Mutating a nanobody against a Buddleja alternifolia protein

The target is a retrotransposon gag domain-containing protein from Buddleja alternifolia, possibly one domain of it.

Target sequence: MQNFEFHFASKRKYAKSITHLFGIRQKDDENLRSFVDHFNDEALDVQGLTNEIKINLMINVLKMGPFANALIRGRPFDMEKLMVVAQKYIYVEEINELKREGRRVQKQLKDKAPETNQS

Starting nanobody, numbered sequentially along the chain: QVQLQESGGGLVEAGGSLRLSCLGSGLPFGLYSMGWFRQAPGKEREFVASISTDGSITNYADSVKGRFTISRDNAKNTVYLQMSSLKPEDTAVYYCAGRSFNRETVWGQGTQVTVSS

Predicted complex (target, then binder):
Amino acid sequence: MQNFEFHFASKRKYAKSITHLFGIRQKDDENLRSFVDHFNDEALDVQGLTNEIKINLMINVLKMGPFANALIRGRPFDMEKLMVVAQKYIYVEEINELKREGRRVQKQLKDKAPETNQS
Amino acid sequence: QVQLQESGGGLVEAGGSLRLSCLGSGLPFGLYSMGWFRQAPGKEREFVASISTDGSITNYADSVKGRFTISRDNAKNTVYLQMSSLKPEDTAVYYCAGRSFNRETVWGQGTQVTVSS
């Protein structure tokens, strides 16, 4: 019964398996915002995906780091709370990149390379 | 093409206030984490304040906590830095910066803030 409905719904839209989500591992050079957005977009097409399963899958495919550690220590009960935590770590990562980029710009100015008047 | 333009800098006496603005163009502002940085002559550019994409999370350098307030208006593509109780040590060029999912970092050209004693 469930197989019939799922199969016929797939004729109009490609349905993805839960196994597909395990293939969306966070790459070493992939920032957290890109990963979270990509994972959530792919998860929209997976039928029967409960919030608990989705949270567990995300924890398994994250690279090790502060966000993954936070989820392990204090696993969110639902996706809304998970996304609140995710936005905090995404924000911190982005600000840290601004800090690093600011140091690179300072070094380039000391080397007398003009950089900022490009359009 | 993404551009940021700071304004609101100037000369102010110690204890005074200024409000800096950073206007963005060519970008969907709500996708950017934003920050203010400053650089005094002969010093490294330092973090001042930051704000999340929807404005719900802010952070401040210890040196400005309680005196500066960052805010944003995404409908106007603008981020603000309200500075009060200014000190001569706050004298610097203030830069606005943003970063989003595509790893693009955007910096403004800076606005000079000078605090006289």

All structures and binding effects here are predictions from computer-generated interfaces, not measurements.

1. When S100->R is introduced into the starting nanobody, the first parent sequence, predicted binding declines sharply. S100 in CDR3 only grazes target E94. Arginine might seem a natural partner for that glutamate, but the mutant cannot be placed reliably on the target, and so slight an original contact does not explain why.

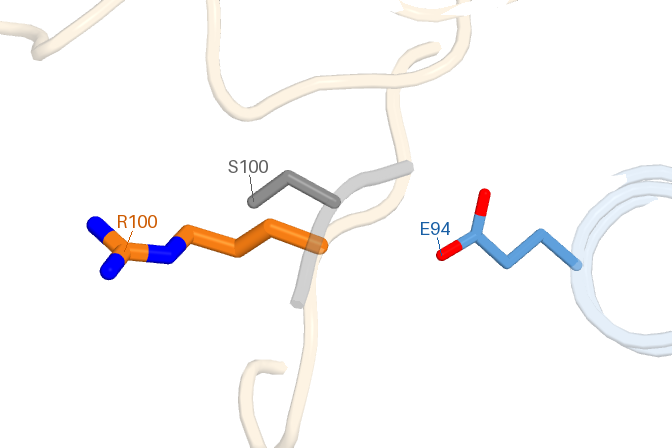
S100->R beside target E94, with the old side chain gray, the new one orange and target residues blue. In every panel, a dashed line is a polar contact in that particular model; the text goes by what most predictions agree on, which may be fewer bonds.

2. With S33->R + I57->V in place, the target is predicted to be engaged far worse than by the parent sequence. Binder S33 in CDR1 hydrogen-bonds to target E94, while I57 in CDR2 rests against target K88 and Y91. No dependable binding mode emerges. Arginine may crowd the serine's site, or valine may give up useful contact.

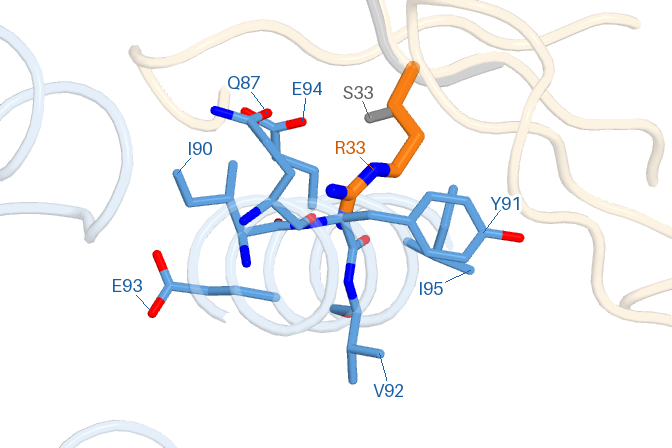
S33->R laid onto the earlier design's pose, among target residues including Y91, E94 and I95.

3. Relative to the parent sequence, S50->E makes the predicted interaction much weaker. S50 in CDR2 hydrogen-bonds to target Y91 through both backbone and side chain, and lies against I95. The mutant's position is uncertain; a longer, charged side chain probably fits poorly in this close, partly hydrophobic spot.

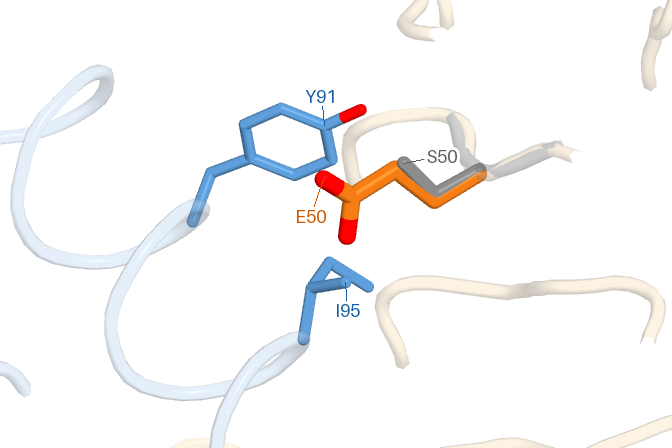
S50->E laid onto the earlier design's pose, with target Y91 and I95.

4. The T58->I + A97->I mutant is expected to bind far more weakly than the parent sequence. T58 in CDR2 just brushes target Y91, and A97 in CDR3 meets target L98. Isoleucine could suit a leucine neighbor chemically but may need more room than alanine leaves. With two mutations and no trustworthy complex, the cause stays open.

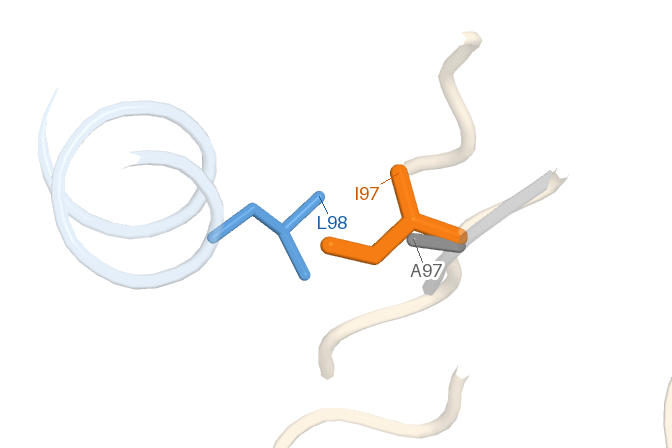
A97->I laid onto the earlier design's pose, next to target L98.

5. When N59->L enters the parent sequence, predicted binding falls steeply. N59 in CDR2 lies against target Y91 and hydrogen-bonds to it. The mutant finds no convincing placement, plausibly because leucine, though similar in size, has no polar group to make that bond.

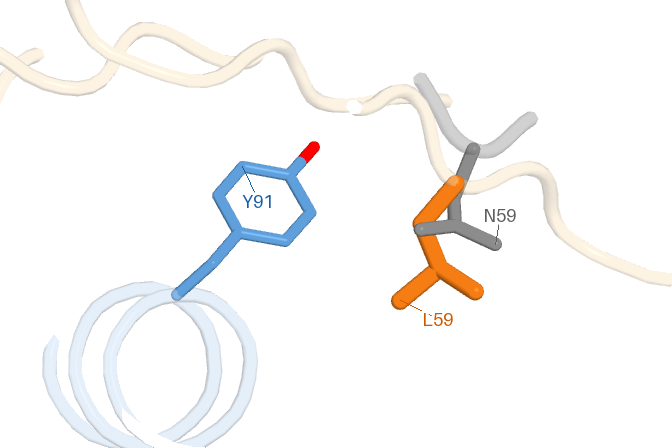
N59->L beside target Y91.

6. With T53->K in place, the computed engagement is much poorer than that of the parent sequence. T53 in CDR2 makes only glancing contact with target R33. Lysine would bring a positive charge near that arginine, so repulsion is possible, but the mutant's position is too uncertain to confirm it.

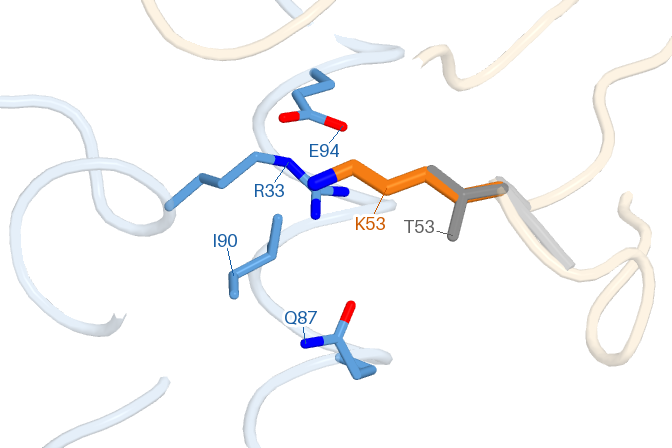
T53->K laid onto the earlier design's pose, with target R33, Q87, I90 and E94.

7. Relative to the parent sequence, G35->S + S50->T greatly weakens the predicted interaction. G35 in CDR1 is at the edge of contact with target L98, and S50 bonds to target Y91. Threonine keeps the hydroxyl, yet no reliable complex results. Both mutations add bulk where space may be tight, and either could be responsible.

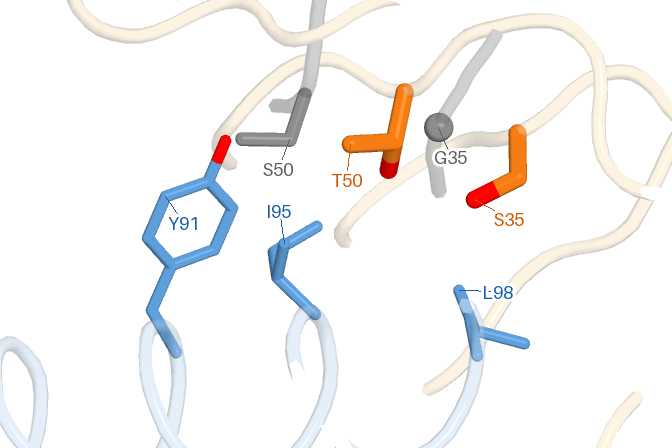
S50->T and G35->S with target Y91, I95 and L98.

8. For I57->V alone, predicted binding is far weaker than that of the parent sequence, and the placement is unreliable. Valine is a carbon short of isoleucine and may not reach target K88 and Y91 as well. Since this mutation suffices for a large loss, mutant 2 says little about S33->R.

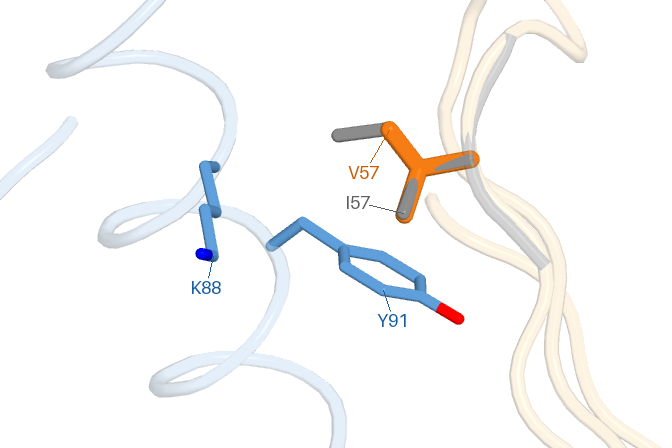
I57->V laid onto the earlier design's pose, with target K88 and Y91.

9. When A97->T is introduced, predicted binding drops far below that of the parent sequence, with no credible binding mode. Alanine offers target L98 a small methyl group. Threonine, like the isoleucine of mutant 4, branches close to the backbone, which suggests that this site has little room to spare.

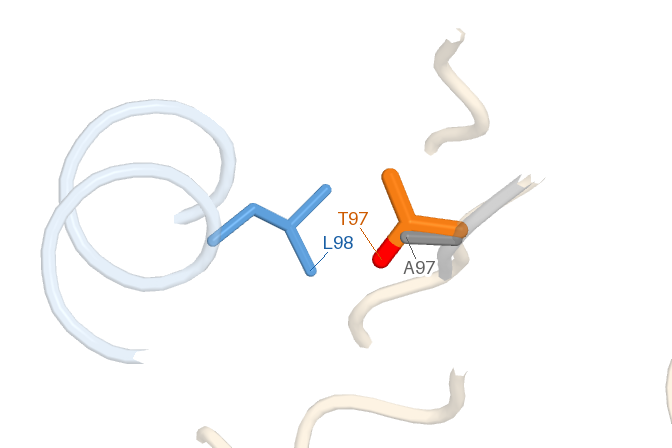
A97->T laid onto the earlier design's pose, next to target L98.

10. With I57->Q + T105->S in place, the target is predicted to be engaged better than by the parent sequence. Q57 keeps the contacts with target K88 and Y91, consistent with reach mattering more than hydrophobicity. In CDR3, T105 lay against target L98 and E101; S105 instead hydrogen-bonds to E101, while binder framework residue W107 picks up L98. Neither mutation can be credited separately. This mutant becomes the parent sequence.

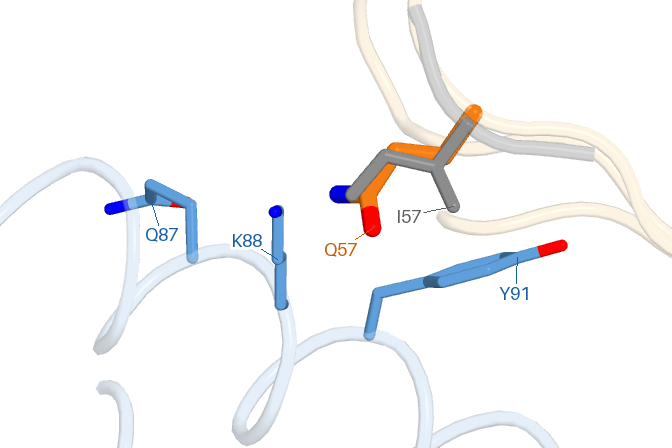
I57->Q with target Q87, K88 and Y91.

11. Relative to the new parent sequence, S100->R makes the predicted interaction weaker. Like serine, the arginine only skims target E94, forming no salt bridge. Binder F101 shifts a backbone hydrogen bond from target S34 to E94, and binder R103 loses its bond to the backbone of target D29. The arginine seems to disturb CDR3 without adding a useful contact of its own.

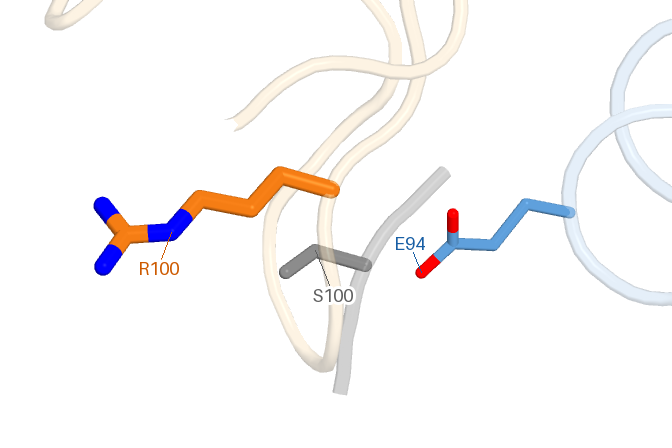
S100->R beside target E94.

12. The S33->N + F101->L mutant is computed to bind far more weakly than the parent sequence. Binder N33 keeps the hydrogen bond to target E94 and also touches Y91. In CDR3, F101 had backbone bonds to target N31 and S34 and leaned on R33, whereas L101 hardly reaches R33 and E94. Binder N59 loses its bond to Y91 and R103 its bond to D29. A new backbone bond from binder I51 to Y91 and a salt bridge from binder R99 to target E97 apparently do not compensate.

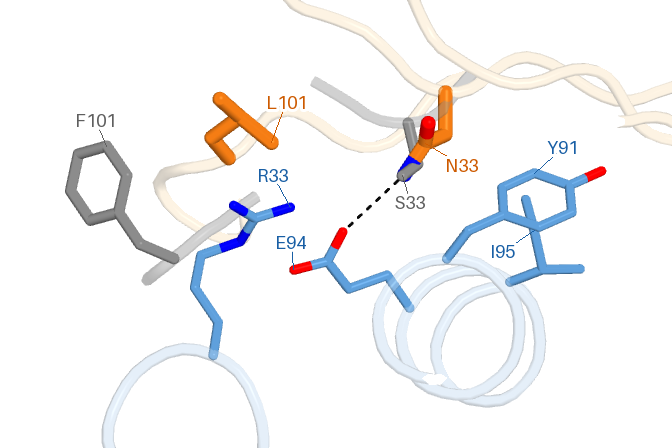
S33->N and F101->L with target R33, Y91, E94 and I95.

13. When S33->H + F101->W goes into the parent sequence, predicted binding declines severely. Binder H33 still bonds to target E94 and reaches Y91, while W101 retains the contact with target R33 but not the backbone bonds. Binder N59 and R103 again lose their hydrogen bonds. A larger residue at binder position 33 may disturb the fit around Y91, though tryptophan could also contribute.

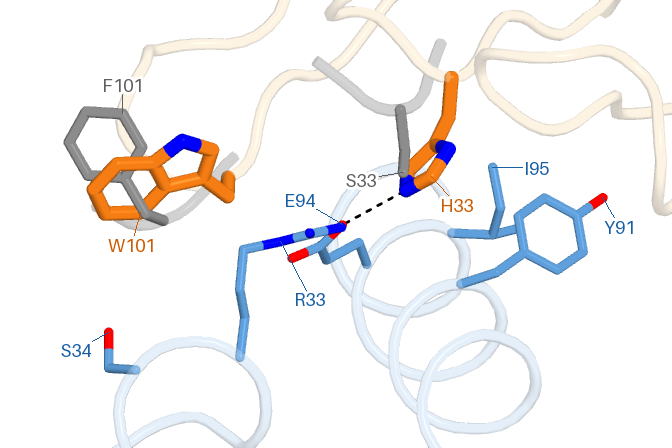
S33->H and F101->W with target R33, S34, Y91, E94 and I95.

14. With only F101->L in place, the target is predicted to be engaged about as well as by the parent sequence, which is retained. L101 touches target N31, R33, E93 and E94, and its backbone bonds to E94 instead of N31 and S34. Binder N102 gains contact with R33, while the R103 bond to D29 is lost. An aromatic ring thus seems dispensable here, which implicates S33->N, at least in that pairing, in the loss seen for mutant 12.

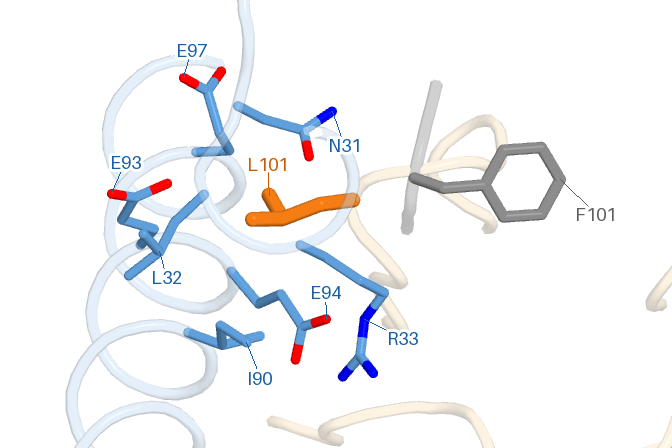
F101->L among target residues including N31, R33, E93 and E94.

15. Relative to the parent sequence, F101->N makes the predicted interaction stronger. N101 lies against target N31 and E94, with backbone hydrogen bonds to both. Binder N102 takes over the contact with target R33 and bonds to D37, and binder framework residue E44 forms a salt bridge with target K110, although R103 releases D29. A compact polar residue may let CDR3 settle better on this charged patch. This mutant becomes the parent sequence.

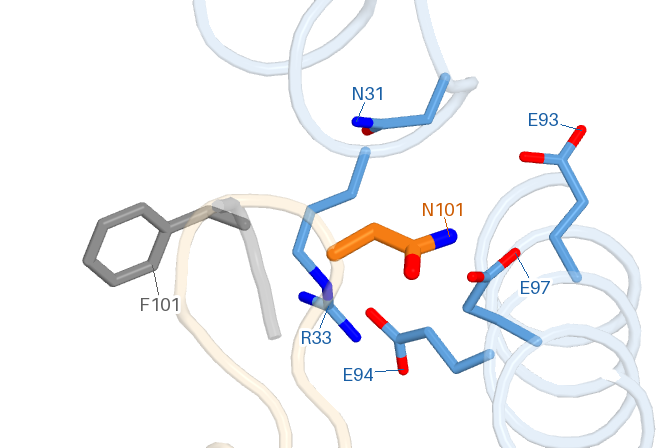
F101->N with target N31, R33, E93, E94 and E97.

16. For Q57->L + N101->F, predicted binding is weaker than that of the parent sequence. L57 still meets target K88 and Y91. F101 returns to target R33, apparently displacing binder N102 there, and keeps the backbone bond to N31 but not to E94. The salt bridge to K110 disappears, and binder N59 now bonds to Y91 through its backbone instead. Restoring phenylalanine probably explains some of the loss, leaving leucine's effect unclear.

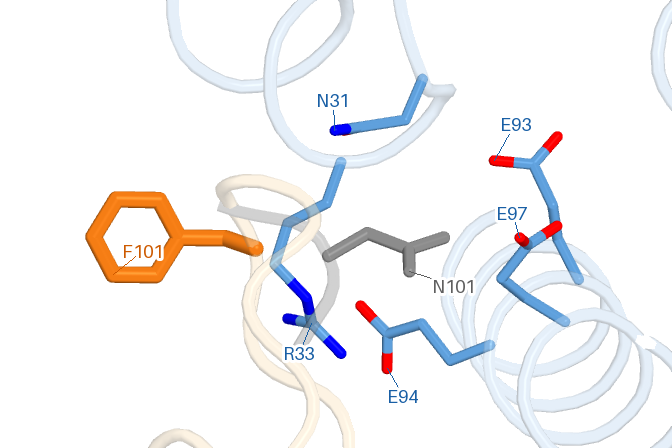
N101->F with target N31, R33, E93, E94 and E97.

17. When L31->W + N101->Y is introduced into the parent sequence, predicted binding declines. L31 in CDR1 only brushed target R33, and W31 makes no lasting contact. Y101 lies against target R33 and S34, keeping the backbone bond to N31 but not to E94, while binder N102 loses both R33 and D37. This fits an aromatic ring taking its neighbor's place, although L31->W may share the blame.

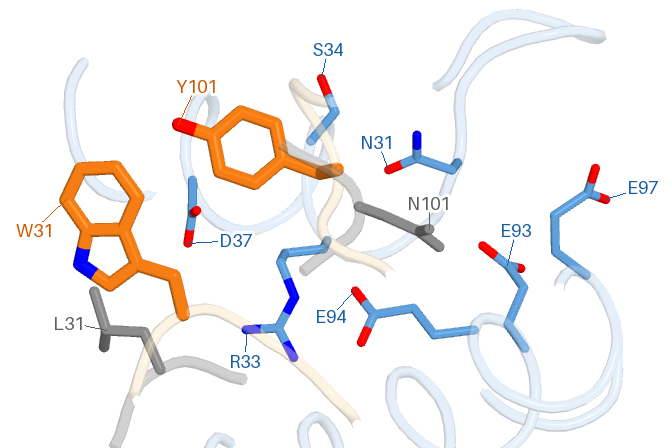
N101->Y and L31->W with target residues including N31, R33, S34, D37 and E94.

The best design is mutant 15, carrying I57->Q + F101->N + T105->S. It is predicted to bind far better than the starting nanobody, with moderate confidence in the modelled interface.

Final sequence: QVQLQESGGGLVEAGGSLRLSCLGSGLPFGLYSMGWFRQAPGKEREFVASISTDGSQTNYADSVKGRFTISRDNAKNTVYLQMSSLKPEDTAVYYCAGRSNNRESVWGQGTQVTVSS

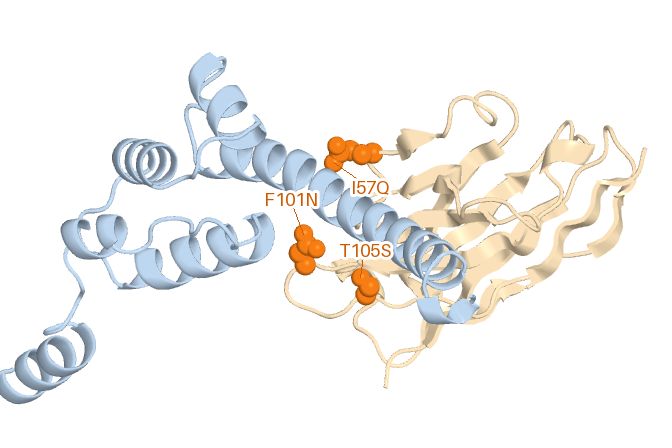
The final complex, with the target pale blue, the binder pale orange and side chains that differ from the start as orange spheres.

The predictions favor a binder that fits closely along the target's helical surface from K88 to K110. Target Y91 is met by hydrogen bonds from binder S50 and N59 and by contacts from S52 and Q57, while target E94 takes a hydrogen bond from the small binder S33. The hydrophobic target residues I95 and L98 are covered by the binder's aromatic F37, F47 and W107 and its small A97. Farther along, binder S105 and W107 bond to target E101, Q39 bonds to Q106, and E44 pairs with target R103 and K110. The framework contacts were never tested by mutation.

Near target N31, R33 and D37, the models prefer asparagine at binder position 101, which appears to leave room for N102. They disfavor aromatic rings there, larger residues at binder positions 33, 50 and 97, valine at 57, leucine at 59, lysine at 53 and arginine at 100, though several of these judgments rest on paired mutations or uncertain placements.